Engineer: The target is an anti-sigma factor antagonist from Nonomuraea: MARLVIDMERHGDVDVVRLTGELDMSSKHLLTTALAGPLAAERPRIVLDMAGLRFCDSSGLWQLIDSQRRAESRGGGLRLAGVRGVLARLLTITQLVDQFPPYGSLEDACHWSSLR

The starting binder is an antibody Fv: VH: DVQLQESGPSLVKPSQTLSLTCSVTGDSITRRFVSWIRKFPGNRLEYMGFVLSSGFVVYNPSLKSRISITRDTSKNQYYLDLNSVTTEDTATYYCANLHLDYWGQGTLVTVSA VL: DIVLTQSPATLSVTPGNSVSLSCRASQSIVKNLHWYQQKSHESPRLLIKYTDILVSGIPSRFSGSGSGTDFTLSINSVETEDFGMYFCQQSLDELPTFGGGTKLEIK

The two are predicted to dock like this:
Amino acid sequence: MARLVIDMERHGDVDVVRLTGELDMSSKHLLTTALAGPLAAERPRIVLDMAGLRFCDSSGLWQLIDSQRRAESRGGGLRLAGVRGVLARLLTITQLVDQFPPYGSLEDACHWSSLR
Amino acid sequence: DVQLQESGPSLVKPSQTLSLTCSVTGDSITRRFVSWIRKFPGNRLEYMGFVLSSGFVVYNPSLKSRISITRDTSKNQYYLDLNSVTTEDTATYYCANLHLDYWGQGTLVTVSA
Amino acid sequence: DIVLTQSPATLSVTPGNSVSLSCRASQSIVKNLHWYQQKSHESPRLLIKYTDILVSGIPSRFSGSGSGTDFTLSINSVETEDFGMYFCQQSLDELPTFGGGTKLEIK
Repeated sequence: MARLVIDMERHGDVDVVRLTGELDMSSKHLLTTALAGPLAAERPRIVLDMAGLRFCDSSGLWQLIDSQRRAESRGGGLRLAGVRGVLARLLTITQLVDQFPPYGSLEDACHWSSLR
Repeated sequence: DVQLQESGPSLVKPSQTLSLTCSVTGDSITRRFVSWIRKFPGNRLEYMGFVLSSGFVVYNPSLKSRISITRDTSKNQYYLDLNSVTTEDTATYYCANLHLDYWGQGTLVTVSA
Repeated sequence: DIVLTQSPATLSVTPGNSVSLSCRASQSIVKNLHWYQQKSHESPRLLIKYTDILVSGIPSRFSGSGSGTDFTLSINSVETEDFGMYFCQQSLDELPTFGGGTKLEIK
């Protein structure tokens, strides 16, 4: 079984990218590849559903930071939903909660009214 | 805008510790990350590592045994220590933000007996 | 490590002419390639991020293109203030690497 499985959905004008498994040096290319389409859009609106993520190291964290910068550089944004477990602890230890604020549900994260 | 300024000695003797300070001003989010980069004679750039305001660090493996990057959040200052220097550590040292959008002015450090 | 190879090492040009600078990566970096200018006695200045996004305040005569392993910085109608060093940088990894630079000088 693959260490990271990525499922793609579109909710209105928001791309939802669901991660299941482990995000690290060996799997990060799967996320980079999956995000190529959404990040090519004008003003991309991306939500990463992290509820199934079981592991994330510093390499995985960099991918989240870089993907968000890339989305913002095109006038859009990238949000995390379902942050818990190891990722929640990593964001707390690194003090990145302000950069990746928690959304209570996938539905809340997909409410992108401030970017209309 | 973010402004970064390096300070420290311009001359260090071999085997000593090179110590530099980066002073950062600007909005609080962009002040959360400081990178250290050096430029050798001959224009080769080397990324040395970064530190978050939290103290979380990532170092270039080639320097890992000799480098320390720390911070003082009350002063918005970030510190680079490079131990056991040789003449091959002679370079211009820069601090920058994480994404390398904003760079300090740079400070030349010469390692010479 | 991802090695970035810049060519040519030196490029001589008469102001008003156009030039292209090359950066080649040792492995695919998708679009995670950035361009910097460094003039004498100055710190590096970001020109282009993510291959082709012009940074605010940079003149429109600068542009970038490429993907994967082969990237180009183009300067249309070079001006005298454009002379200096140009570096590429990759951000695919948390520890970036830089190209060796291209010196742009007056012919």

Where do they meet?

Analyst: Every structure and binding effect here is computed, not measured. Numbering is sequential along each chain; binder residues are marked heavy or light, and the rest are the target's.

Both chains meet a target helix, with heavy L98, heavy H99 and light E94 around W62. Light N32 and light Y50 hydrogen-bond to D66, and heavy D101 forms a salt bridge with R69. Heavy CDR-H1 and CDR-H2 cover T94, Q95 and L96.

Engineer: What happens with heavy V34W and light K31A?

Analyst: Predicted affinity is higher, and this candidate becomes the parent sequence. Light K31 lies against R70, which alanine only grazes, so the change may relieve repulsion between positive charges. Heavy position 34 has no stable target contact either way, and heavy R32 loses its bonds to Q95 and D98. Neither change can be credited alone.

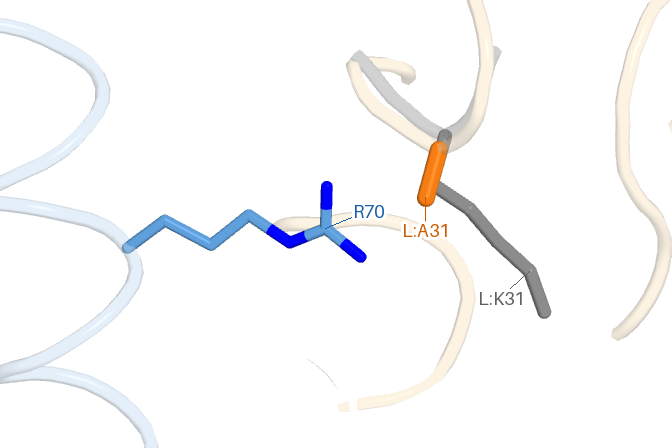
Light K31A beside target R70, with the old side chain gray, the new one orange and the target blue. Dashes in these pictures mark polar contacts in a single prediction; the discussion ignores those that don't recur across predictions.

Engineer: And heavy H99L with light A31S?

Analyst: Computed binding goes down, so both are dropped. Heavy H99 touches W62 and R69; leucine adds a backbone hydrogen bond to R69 but leaves W62, suggesting that a ring fits better here. Light position 31 still only grazes R70. Hydrogen bonds from light S91 to D66 and the light D93 backbone to W62 also disappear.

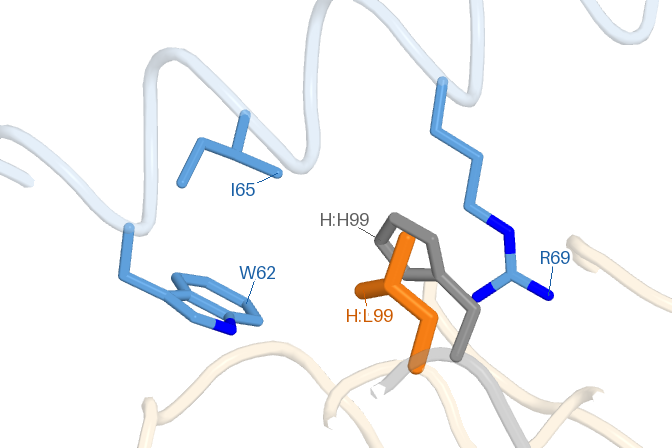
Heavy H99L with target W62, I65 and R69.

Engineer: How does light E94H do alone?

Analyst: It scores below the parent sequence. Histidine stays against W62 but gives up glutamate's hydrogen bonds to S58 and S59, apparently with nothing to compensate.

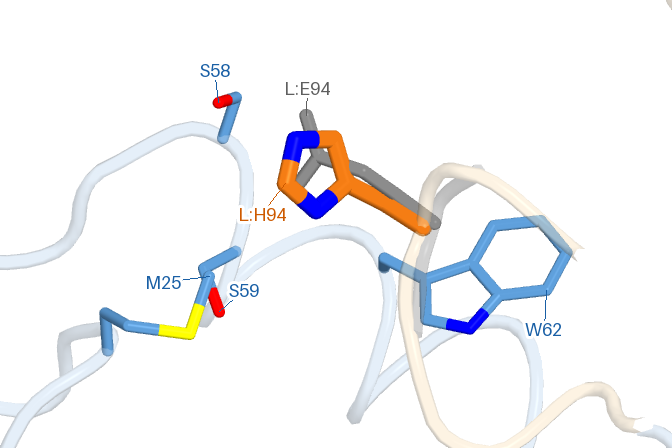
Light E94H with target M25, S58, S59 and W62.

Engineer: What about heavy F33S with light S91K, L92T and D93F?

Analyst: Predicted affinity is far lower, and there is no reliable placement of the binder. In the parent sequence, heavy F33 touches I65 and L96, light S91 bonds to W62 and D66, and light D93 pairs with K28, while light L92 makes only marginal contact. Hydrophobic and polar contacts are both at risk, so the cause is unresolved.

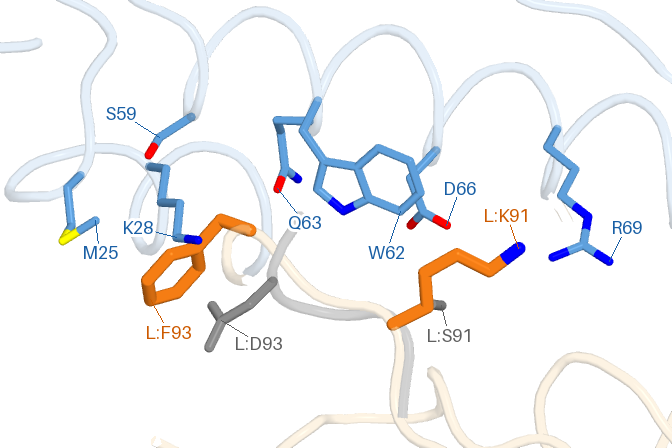
Light D93F and S91K overlaid on the parent's pose, near target K28, W62 and D66.

Engineer: What does heavy L52G do?

Analyst: Computed binding goes up, and the change is carried forward. Glycine gives up leucine's contact with T94, but heavy F33 now rests on that threonine and heavy S53 hydrogen-bonds to the I93 backbone. Removing the side chain plausibly lets its neighbors settle closer.

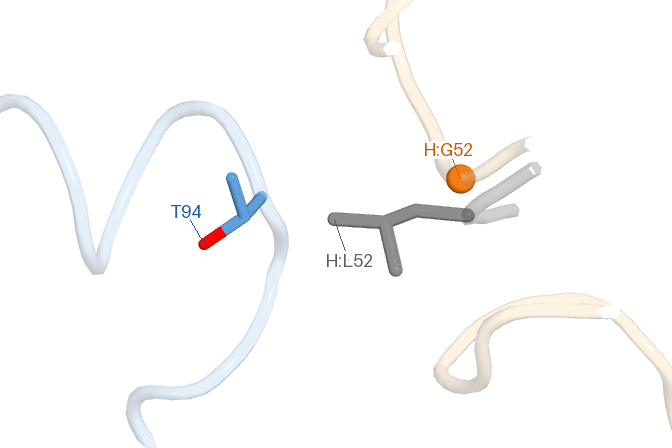
Heavy L52G beside target T94.

Engineer: Take heavy F33V together with light I53N.

Analyst: That candidate scores far below the parent sequence. Heavy F33 covers T94 and L96, whereas valine hardly reaches T94. At light position 53, asparagine gains a hydrogen bond to the S73 backbone but loses R74, and light K49 loses its bond to S73. Lost aromatic packing is a plausible cause, though either change could contribute.

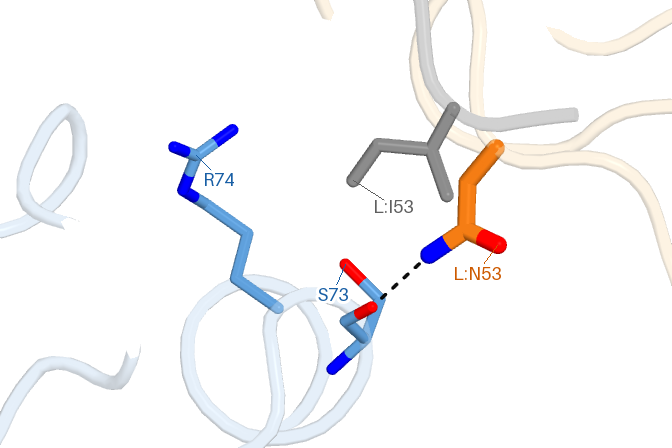
Light I53N with target S73 and R74.

Engineer: How about heavy S53D and light Y50S?

Analyst: Computed binding goes down sharply, leaving the pose uncertain. Heavy S53 bonds to the I93 backbone, where a charged aspartate may fit poorly. Light Y50 bonds to D66 and lies across D66, R69 and R70, a surface serine is probably too small to cover.

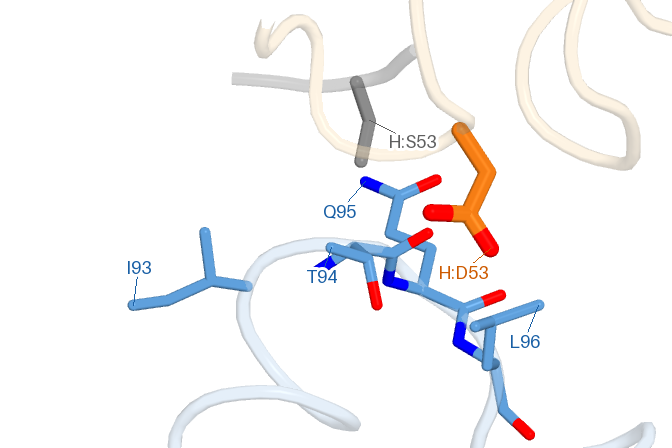
Heavy S53D overlaid on the parent's pose, with target I93, T94, Q95 and L96.

Engineer: What does light E94H do now that heavy G52 is present?

Analyst: Predicted affinity is much lower. Histidine again keeps W62 and loses the bonds to S58 and S59. This time the heavy S53 bond to I93 and the light D93 backbone bond to W62 also go, which may deepen the loss despite a new contact between heavy S54 and Q95.

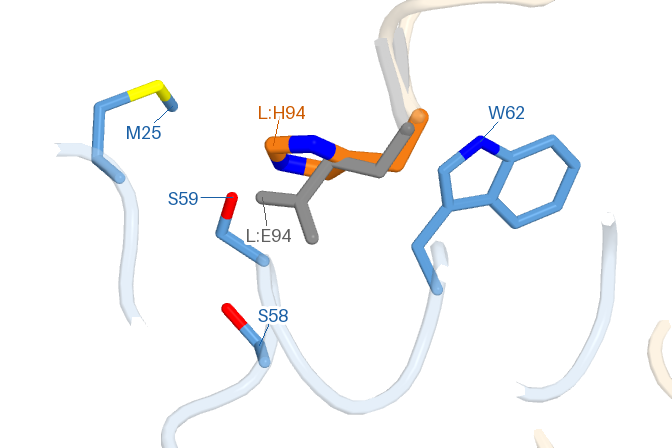
Light E94H among target M25, S58, S59 and W62.

Engineer: And heavy T30S with light V30T, E94H and P96L?

Analyst: This candidate scores above the parent sequence and replaces it. Light L96 reaches W62, where proline has no lasting contact. Light T30 hydrogen-bonds to R70, which valine only brushes, and light N32 gains a bond to R70 too. Heavy position 30 stays at the edge of Q95.

Light H94 still lacks glutamate's hydrogen bonds, though it now touches S59 as well as W62, and light D93 loses its backbone bond to W62. The new contacts probably outweigh these losses; nothing shows that histidine itself helps.

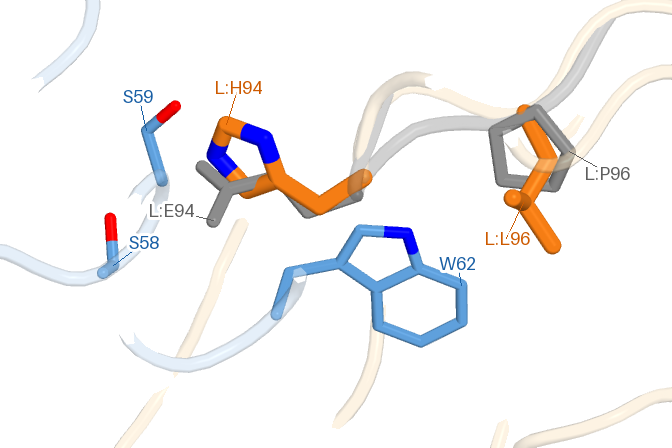
Light E94H and P96L with target S58, S59 and W62.

Engineer: What comes of heavy F56L and H99L with light I53E and S91N?

Analyst: Computed binding goes far down, with no dependable pose to inspect. The changes remove the heavy F56 ring from S58, L61 and T94, and the heavy H99 ring from W62 and R69. They also replace light I53, against S73, and light S91, bonded to W62 and D66. Any of these could matter.

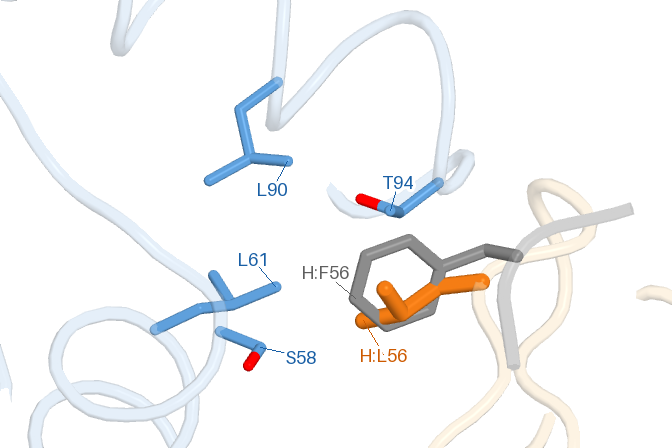
Heavy F56L overlaid on the parent's pose, with target S58, L61, L90 and T94.

Engineer: How do heavy D101L and light Y50K fare?

Analyst: They score far below the parent sequence, and the complex is not modelled with confidence. Leucine cannot keep the heavy D101 salt bridge to R69. Light Y50 bonds to D66 and R69, and lysine would put positive charge beside R69 and R70. Both changes seem ill suited to these arginines.

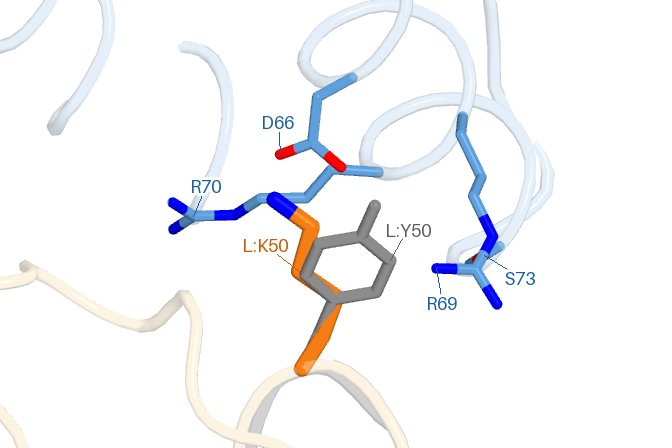
Light Y50K overlaid on the parent's pose, with target D66, R69, R70 and S73.

Engineer: What about heavy H99F?

Analyst: Predicted affinity is about the same, so histidine stays. Phenylalanine keeps W62 and R69 and adds I65 and D66. Either ring appears to serve, and the wider contact brings no clear gain.

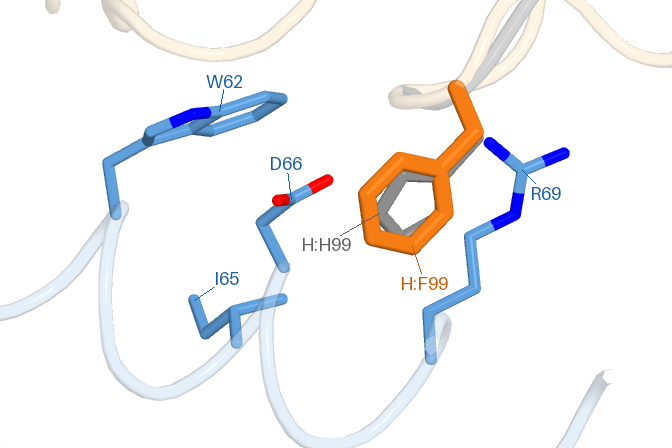
Heavy H99F with target W62, I65, D66 and R69.

Engineer: And heavy S30D with heavy S54R?

Analyst: Computed binding is essentially unchanged, and neither is kept. Heavy position 30 still only skims Q95. Arginine retains serine's contacts with I93 and adds a bond to the T92 backbone. Meanwhile heavy S53 trades its bonds to the I93 and T94 backbone for contact with T94 and a bond to Q95, so gains and losses may cancel.

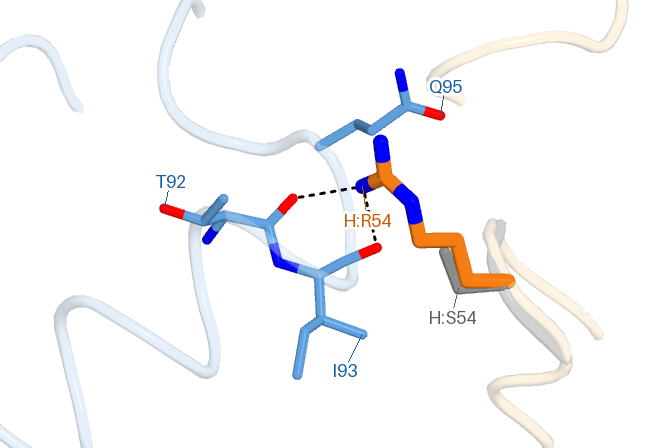
Heavy S54R with target T92, I93 and Q95.

Engineer: What happens with heavy D101E and light Y50V?

Analyst: Predicted affinity is far lower, and the new contacts cannot be assigned. Glutamate preserves the charge facing R69 but is longer, while valine lacks the tyrosine's ring and hydroxyl for engaging D66 and R69. Keeping the charge is evidently insufficient in this pair.

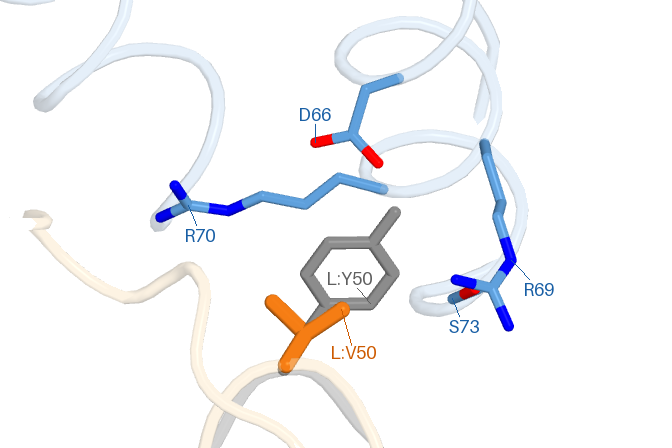
Light Y50V overlaid on the parent's pose, with target D66, R69, R70 and S73.

Engineer: How does light N32R compare?

Analyst: It scores far below the parent sequence and yields no trustworthy pose. Asparagine hydrogen-bonds to both D66 and R70. Arginine is probably too long for that bridge and may repel R70.

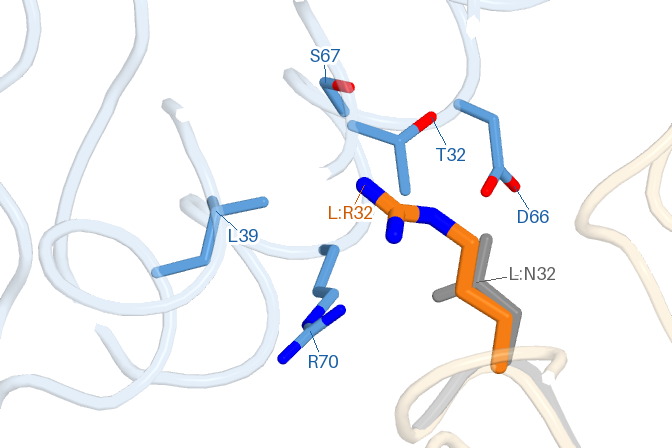
Light N32R overlaid on the parent's pose, near target D66, S67 and R70.

Engineer: And heavy L98W?

Analyst: Computed binding goes down steeply, and the binder's placement becomes uncertain. Leucine sits against W62, where the much larger tryptophan may simply lack room.

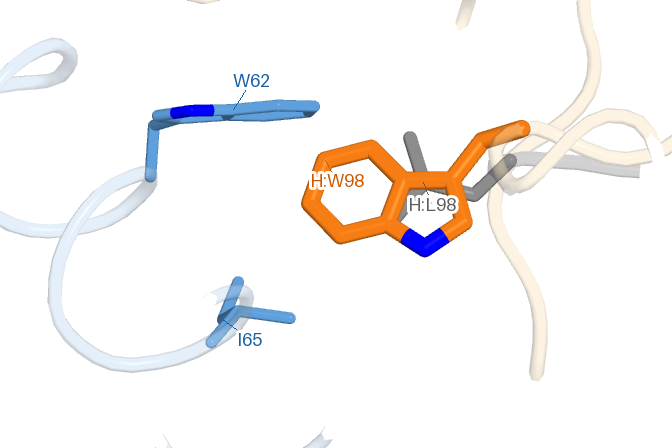
Heavy L98W with target W62 and I65.

Engineer: Which candidate is best overall?

Analyst: The one carrying heavy T30S, V34W and L52G with light V30T, K31A, E94H and P96L. Its interface is confidently modelled, and its predicted affinity is far higher than the starting design's. Its sequence is: VH: DVQLQESGPSLVKPSQTLSLTCSVTGDSISRRFWSWIRKFPGNRLEYMGFVGSSGFVVYNPSLKSRISITRDTSKNQYYLDLNSVTTEDTATYYCANLHLDYWGQGTLVTVSA VL: DIVLTQSPATLSVTPGNSVSLSCRASQSITANLHWYQQKSHESPRLLIKYTDILVSGIPSRFSGSGSGTDFTLSINSVETEDFGMYFCQQSLDHLLTFGGGTKLEIK

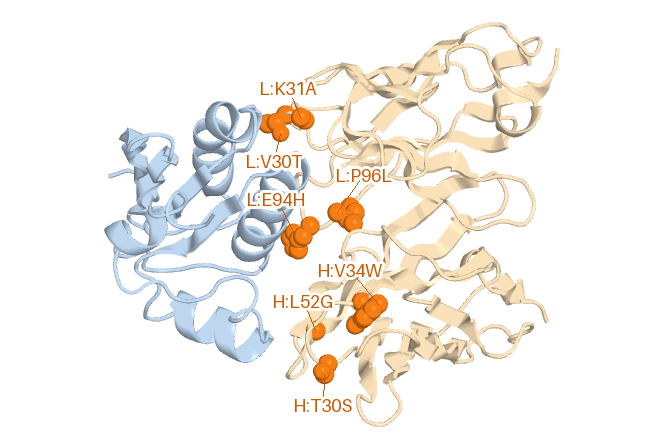
The whole final complex, with the target pale blue, the binder pale orange and side chains that differ from the start as orange spheres.

Engineer: What does this target want from a binder?

Analyst: Around W62, the predictions favor medium-sized hydrophobic side chains, heavy L98 and light L96, plus a histidine or phenylalanine ring at heavy 99. At D66, R69 and R70, they favor light Y50, compact hydrogen-bonding partners at light T30, N32 and S91, and the acidic heavy D101. Light D93 supplies another acid for K28. Near T94, they favor aromatic heavy F33 and F56, with glycine at heavy 52 and serine at heavy 53 to approach the target backbone. Many of these preferences rest on grouped changes and are tentative.

The predictions argue against extra bulk at heavy 98, positive charge near R70, replacing interface rings with smaller side chains, and giving up the light E94 hydrogen bonds without compensating contacts.